Client: My starting design is an antibody Fv: VH: EVQLVESGGGLVKPGGSLRLSCAASGYTSDESVFHWVRQAPGKGLEWIGYIELKSGKKHYNEKFKTRFTISVDKAKNSAYLQMNSLRAEDTAVYYCTRLEDTDNTFKYWGQGTLVTVSS VL: DIQMTQSPSSLSASVGDRVTITCRASEDIYAFLAWYQQKPGKVPKLLIYDDYKLATGVPSRFSGTGSGTDYTLTISSLQPEDVATYFCQQASSDSTTFGQGTKLEIK

Its target is a response regulatory domain-containing protein from Hyphomicrobiales: MALILLIEDTVLVRITLRKFLEKAGHEVVDCAGGIEGLRLFSGQRFDLVVTDLWMQAGDGLDFIRSARSADSGIPILAITGGDPRSPLSTSAEAARGVGASDVVMKPVTKAALVAAVSHLLANASTQSLAKGDCIGV

Folding the sequences together gives this model.
């Protein structure tokens, strides 16, 4: 179980993604834009962030850049559009360049979202153990 | 209490166009989402698409994407369905609906407006 | 694209009977399912959302259950005012789909 910050400005998508994460056993705090996302991120500790890249009230890239500047280790999962008007490979490269840990393409299935979240949470635990030199304790 | 009133239905020849309107009254939130749903006589419900009132974000059932356009007027608290290249199979009652704020389900329905496409 | 298949397409039952209507999705919809009632000449009315939650003002004789791809609407004791067509709706994505409907009549 993890505490997840979800940032998605499309109402139907946000409700769906929240429900996918909650049914996977996570707690979710959600919001509609990167500005509110940064306020929430600064106000409490999260285990993982899921953020859309294209948002009207605060660019997802700006959120990722600011959040990574504040916390070098938190897993950040970016979601990028399957909209034919947006170059998917360019958006994914931009997200990783500003500090996203992984990228999932829209339309987001439950399987893809839950797998990516589980993978990132597992990697964060492994990196924490390696840094703490706790192997064999 | 939210109320929805559709208008603009009527008789039109194949190949014609119609613009349907949906006026909302009562309390609405910044995250209001308008949906269009249709029902052919004696048939089931068919989702057409949605538009968010504040942002103008929209999404269509692929079946209608090339012929139908959804729009909003924030000042009038209204949504519109522009239908082009109409065909006989587009004959239906057209409903405007709105979600519960926390669920993707249709709580508020208008009375519907009948569109008849006939030579 | 998630397809919703209802069964039966029509049903006749007596007042007081237990009635069940089923809805099958082409893929897992994670209990994001709603049921609607449409009485003759009326607009659709939301009955149940999130598989089991009753909408405001819906009598307790209506209930929903299911998981994965298979969902059931139950009327525990059919009343004359329950004559209607019933639709399911999947609400698990940014697009939505209705079942074909089940027409319920009284014998």
């Amino acid at each position: 179980m993890a505490l997840i910050l979800l940032i998605e400005d499309t109402v139907l998508v946000r409700i769906t993604l929240r429900k996918f994460l909650e049914k996977a056993g996570h707690e979710v705090v959600d919001c509609a834009g990167g500005i509110e996302g940064l306020r929430l991120f600064s106000g409490q500790r999260f285990d993982l962030v899921v953020t859309d890249l294209w948002m009207q009230a605060g660019d997802g890239l700006d959120f990722i850049r600011s959040a990574r500047s504040a916390d070098s280790g938190i897993p950040i999962l970016a979601i990028t559009g399957g909209d034919p008007r947006s170059p998917l490979s360019t958006s994914a490269e931009a997200a990783r360049g500003v500090g996203a840990s992984d990228v999932v393409m829209k339309p987001v299935t439950k399987a893809a979202l839950v797998a990516a979240v589980s993978h990132l949470l597992a990697n964060a635990s492994t990196q924490s153990l390696a840094k703490g030199d706790c192997i064999g304790v | 209490e939210v109320q929805l009133v559709e208008s603009g239905g009527g008789l039109v020849k194949p190949g014609g166009s119609l613009r349907l309107s949906c006026a909302a009254s009562g309390y609405t939130s910044d995250e209001s989402v308008f949906h269009w749903v249709r029902q052919a006589p004696g048939k089931g419900l068919e989702w057409i698409g949605y538009i968010e009132l504040k942002s103008g974000k929209k999404h269509y059932n692929e079946k209608f994407k090339t012929r139908f356009t959804i729009s909003v007027d924030k000042a009038k608290n209204s949504a519109y369905l522009q239908m082009n290249s109409l065909r006989a199979e587009d004959t239906a009652v057209y409903y405007c609906t709105r979600l519960e704020d926390t669920d993707n389900t249709f709580k508020y329905w208008g009375q519907g407006t009948l569109v008849t496409v006939s030579s | 694209d998630i397809q919703m298949t209802q069964s039966p397409s029509s049903l006749s039952a007596s007042v007081g009977d237990r009635v069940t209507i089923t809805c099958r999705a082409s893929e897992d919809i994670y209990a994001f399912l709603a049921w609607y009632q449409q009485k003759p000449g009326k607009v659709p009315k939301l009955l149940i959302y999130d598989d089991y939650k009753l909408a405001t003002g819906v009598p307790s004789r209506f209930s929903g259950t299911g998981s994965g791809t298979d969902y059931t609407l139950t009327i525990s004791s059919l009343q004359p005012e329950d004559v209607a067509t019933y639709f399911c709706q999947q609400a698990s994505s940014d697009s939505t789909t209705f079942g074909q409907g089940t027409k319920l009549e009284i014998k």

How does the Fv sit?

Consultant: Every structure and outcome here is computed, not measured. Numbering is sequential along each chain; binder residues carry HC (heavy) or LC (light), and unmarked residues are the target's.

The Fv lies along a helix. HC Val33, HC Tyr50 and HC Leu99 gather around Leu12, while LC Tyr30 and LC Phe32 meet Phe20. Salt bridges join HC Glu31 to Arg14, HC Lys57 to Asp9, and both HC Asp103 and LC Asp50 to Lys19.

Client: What do HC D101Y, HC N104D and LC S93F do?

Consultant: This variant ranks higher and becomes the working design. LC Ser93 only grazes Thr16; phenylalanine covers Val13, Thr16, Phe20 and Val108, and its backbone hydrogen-bonds to Thr16. HC Tyr101 rests against Val11 and Ile15 and hydrogen-bonds to Asp30, where aspartate only skims Ile15. Burying this nonpolar surface plausibly outweighs losing HC Asn104's hydrogen bonds to Leu12 and Thr16, though no swap is isolated.

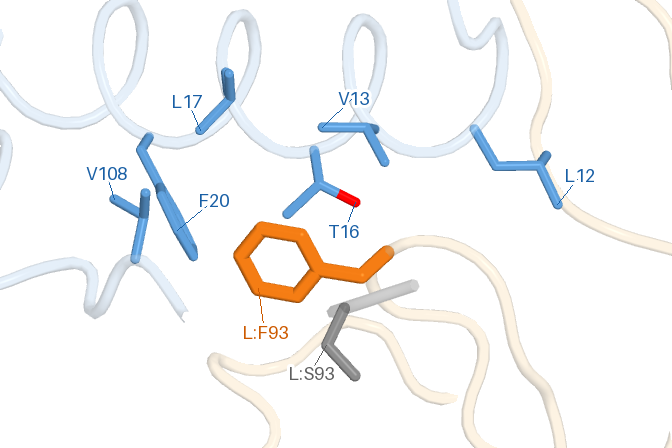
LC S93F near Val13, Thr16, Phe20 and Val108, with the old side chain gray, the new orange and target residues blue. Throughout, dashed lines are the polar contacts of just the one model drawn; the text goes by what most predictions agree on, which may be fewer bonds.

Client: And HC Y101W, HC D104N and LC D50T?

Consultant: They underperform badly in silico, with no reliable placement on the target. The swaps remove the groups that bond to Asp30 and Lys19, but there are no new contacts to interpret.

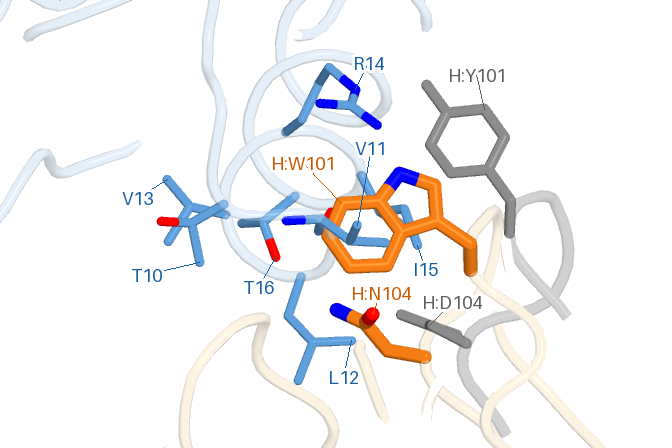
HC Y101W and HC D104N, overlaid on the earlier pose near Val11, Leu12 and Ile15.

Client: How about HC S55G, LC F32L and LC F93I?

Consultant: The combination is expected to hurt. LC Leu32 keeps only Lys19 and LC Ile93 only Val13 and Thr16, so both lose Phe20, perhaps lacking the rings' reach. HC Gly55 also gives up a faint contact with Gln56.

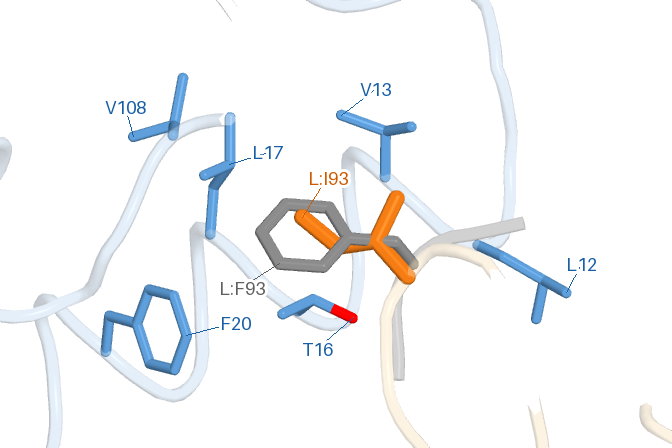
LC F93I beside Val13, Thr16 and Phe20.

Client: What about LC D50T alone?

Consultant: It is predicted to diminish binding sharply, and the bound arrangement becomes uncertain. Neutral threonine cannot replace aspartate's salt bridge to Lys19, suggesting that this pair anchors the interface.

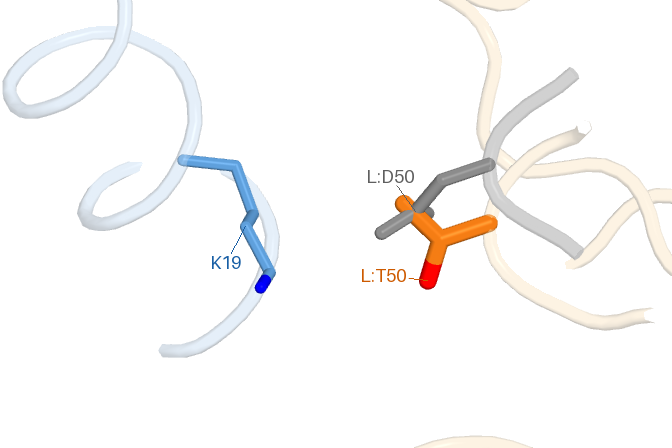
LC D50T beside Lys19.

Client: Suppose we combine HC E31F, HC Y50L and HC D104V?

Consultant: That ranks far lower, without a dependable pose. It removes the charge facing Arg14, the ring against Leu12 and an acid near Ile15; any of these could matter.

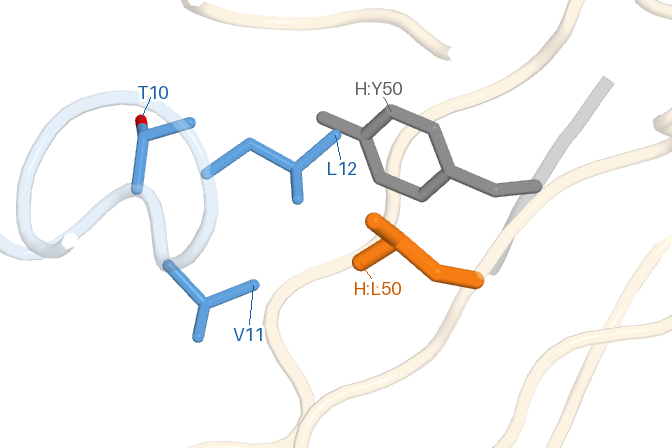
HC Y50L near Thr10, Val11 and Leu12.

Client: And HC L99N, HC Y101I and LC F93S?

Consultant: They are predicted to destabilize the complex greatly. The new contacts are unclear, but reduced nonpolar cover is a reasonable suspect: polar residues replace those against Leu12 and Phe20, and the ring over Val11 and Ile15 disappears.

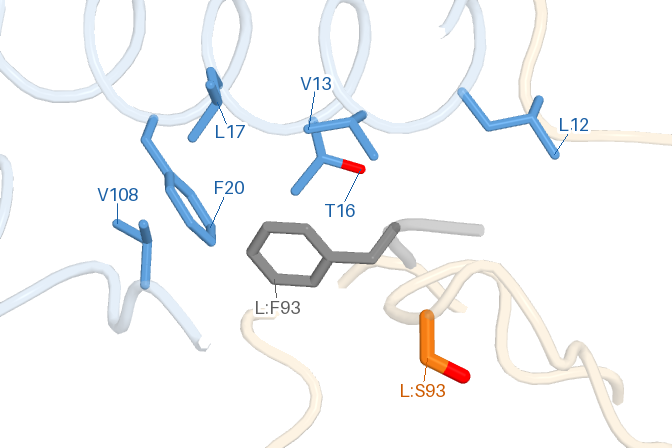
LC F93S, overlaid on the earlier pose near Val13, Thr16 and Phe20.

Client: What does LC A31D do?

Consultant: It is predicted to boost binding and joins the working design. Alanine has no lasting contact, whereas aspartate forms a salt bridge with Lys23. As the only swap, it earns the credit, probably through that charge pair.

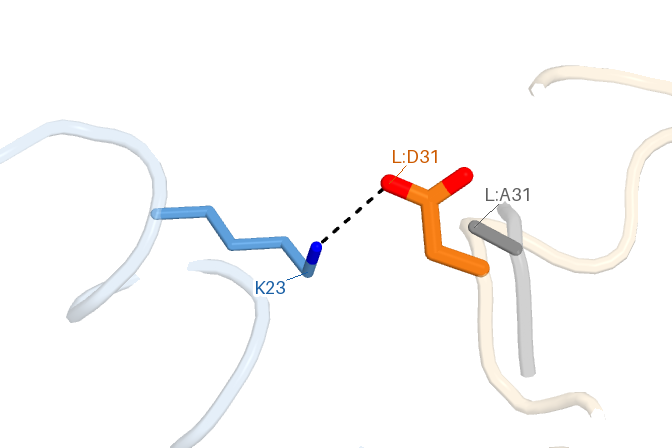
LC A31D beside Lys23.

Client: How do HC Y50F, HC Y101F and LC F93L fare?

Consultant: They rank much lower. HC Phe50 still meets Leu12, but HC Phe101, lacking the hydroxyl, loses the Asp30 hydrogen bond and contact with Arg14. LC Leu93 touches Val13 and Thr16 but loses Phe20 and the backbone hydrogen bond. Even conservative swaps can remove specific interactions, though the blame cannot be divided here.

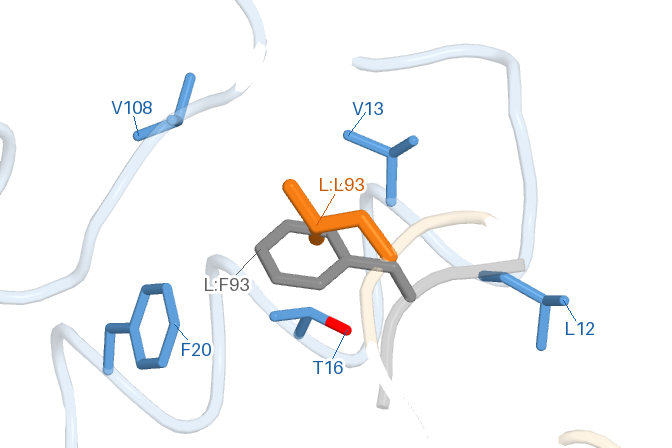
LC F93L near Val13, Thr16 and Phe20.

Client: What of HC S55D, LC F32I and LC D50Q?

Consultant: This variant underperforms severely in silico and cannot be placed with confidence. Glutamine offers Lys19 no charge, which may be the trouble again, although the ring spanning Thr16, Lys19 and Phe20 is also gone.

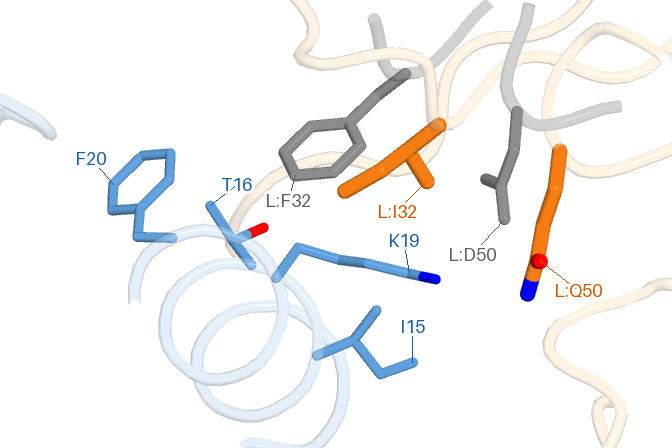
LC F32I and LC D50Q near Thr16, Lys19 and Phe20.

Client: And LC D94E?

Consultant: It is expected to help and is carried forward. Glutamate keeps the charge and the Val13 contact while adding Thr10, presumably because it is one carbon longer.

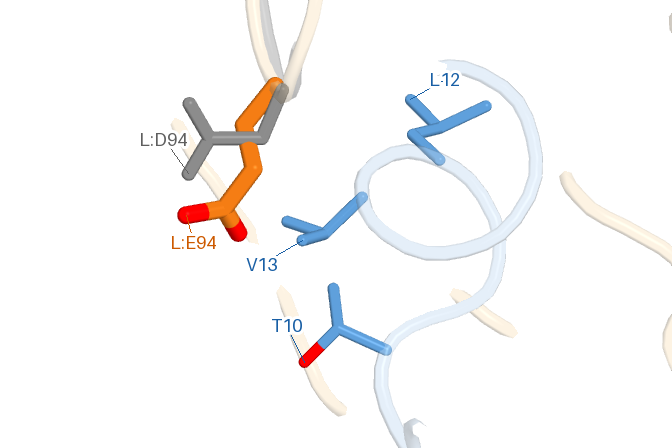
LC D94E beside Thr10 and Val13.

Client: What happens with HC E31D, HC L99S and HC E100D?

Consultant: The variant ranks about level, so the working design stays. The Arg14 salt bridge survives, but HC Ser99 scarcely reaches Leu12, and HC Tyr101 loses its packing against Val11, Arg14 and Ile15. Gains may compensate: HC Asp103 pairs with Lys19, HC Asp104 meets Leu12 and HC Asp100 brushes Ile15.

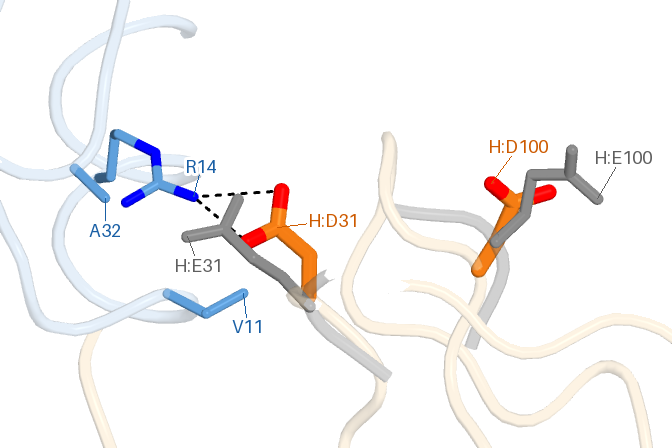
HC E31D and HC E100D with Val11, Arg14 and Ala32.

Client: And HC E31D by itself?

Consultant: Predicted binding is essentially unchanged, and the swap is not kept. Either acid reaches Val11 and Arg14. HC Tyr101 sheds the same packing again, so those contacts may not be decisive.

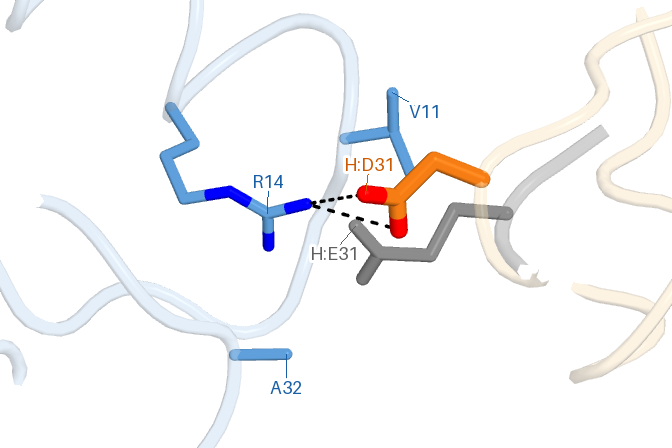
HC E31D near Val11 and Arg14.

Client: How about HC T102D, LC Y30H and LC S92L?

Consultant: Together they outperform the working design in silico, and all are kept. LC His30 preserves tyrosine's contacts with Phe20 and Lys110 and adds a backbone hydrogen bond to Lys23. LC Leu92 lies against Phe20, a good nonpolar match, where serine only skims Thr16. HC Asp102 gains a glancing contact with Arg18, which HC Tyr101 now meets too. Any of these may contribute.

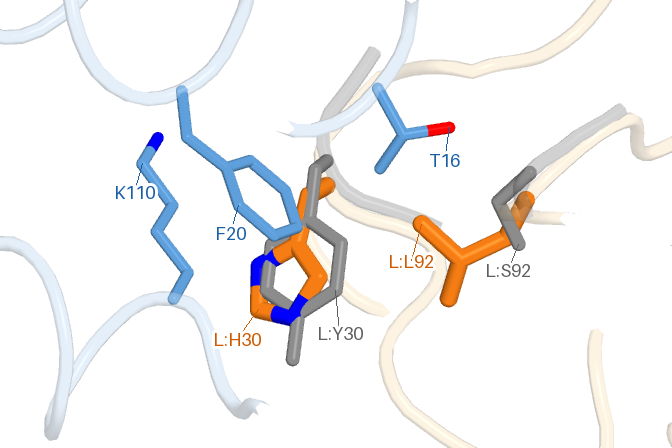
LC Y30H and LC S92L near Thr16, Phe20 and Lys110.

Client: What about HC E31D, HC K107A and LC A55H?

Consultant: The ranking hardly moves, and none is adopted. HC Asp31 retains the Arg14 bridge and picks up Val11; the other positions have no persistent target contact before or after.

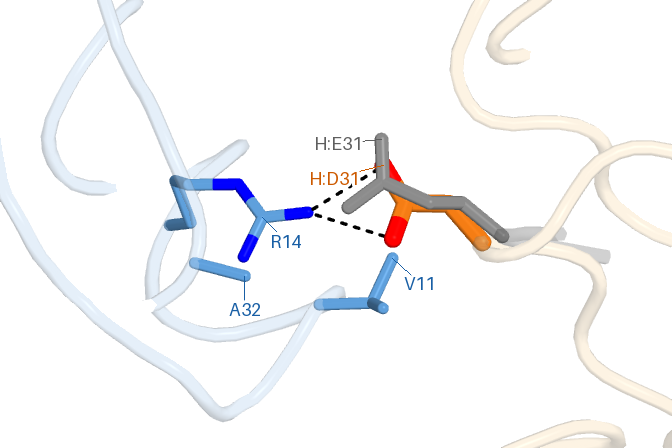
HC E31D with Val11, Arg14 and Ala32.

Client: And HC S55D, LC F32L and LC D50R?

Consultant: They are predicted to diminish binding. LC Leu32 loses Thr16 and Phe20, while LC Arg50 touches Lys19 with a like charge instead of a salt bridge. HC position 55 still only grazes Gln56. A new bridge from LC Asp51 to Lys23 may explain why the drop is smaller than for LC D50T.

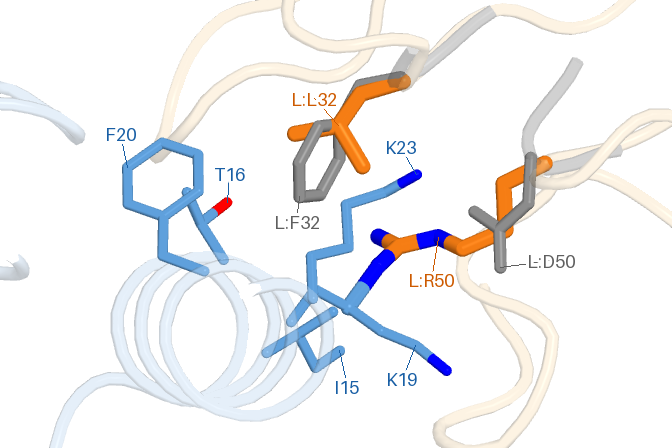
LC F32L and LC D50R near Lys19, Phe20 and Lys23.

Client: What do HC D103E, LC D50P and LC F93S do?

Consultant: They are expected to hurt greatly. LC Pro50 and LC Ser93 both disengage, forfeiting the Lys19 bridge and the ring's cover from Val13 to Phe20 and Val108, the likely causes. LC Glu94 also loses Thr10, while neither acid at HC position 103 holds a contact.

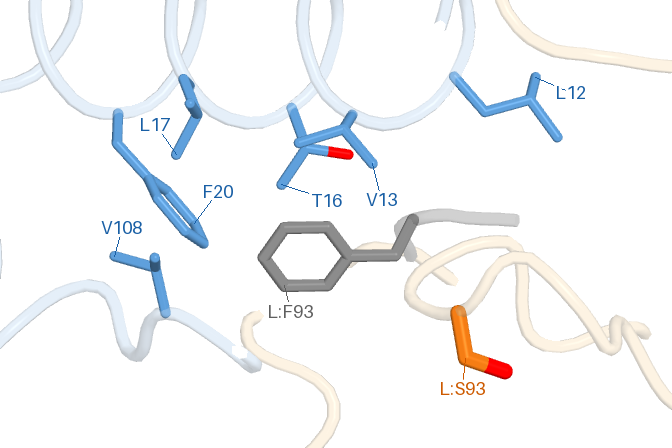
LC F93S near Val13, Leu17, Phe20 and Val108.

Client: Which design ranks highest overall?

Consultant: The working design with HC D101Y, T102D and N104D plus LC Y30H, A31D, S92L, S93F and D94E. It ranks far above the start, with a confidently predicted interface: VH: EVQLVESGGGLVKPGGSLRLSCAASGYTSDESVFHWVRQAPGKGLEWIGYIELKSGKKHYNEKFKTRFTISVDKAKNSAYLQMNSLRAEDTAVYYCTRLEYDDDTFKYWGQGTLVTVSS VL: DIQMTQSPSSLSASVGDRVTITCRASEDIHDFLAWYQQKPGKVPKLLIYDDYKLATGVPSRFSGTGSGTDYTLTISSLQPEDVATYFCQQALFESTTFGQGTKLEIK

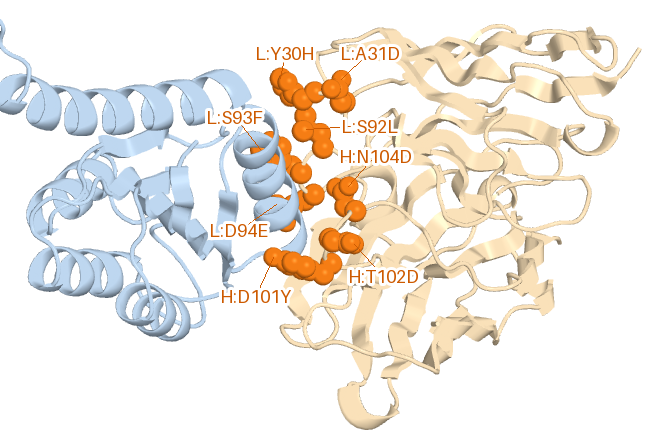
The final complex, target pale blue and binder pale orange, with side chains that differ from the start as orange spheres.

Client: So what does this target want?

Consultant: The predictions favor nonpolar cover along the helix, with acids facing its basic residues. Single swaps give the clearest evidence: LC Asp50 for Lys19, the longer LC Glu94 for Thr10 and Val13, and LC Asp31 near Lys23, although that bridge is not evident in the final model. Either acid at HC position 31 suits Arg14.

Combined swaps point to LC Phe32, LC Leu92 and LC Phe93 around Phe20, and HC Tyr101 over Ile15 with its hydroxyl available to Asp30. HC Tyr50 and HC Leu99 cover Leu12, though neither is tested alone. Avoid neutralizing or reversing LC Asp50, and be wary of replacing LC Phe32, LC Phe93 or HC Tyr101: every variant that does so ranks lower.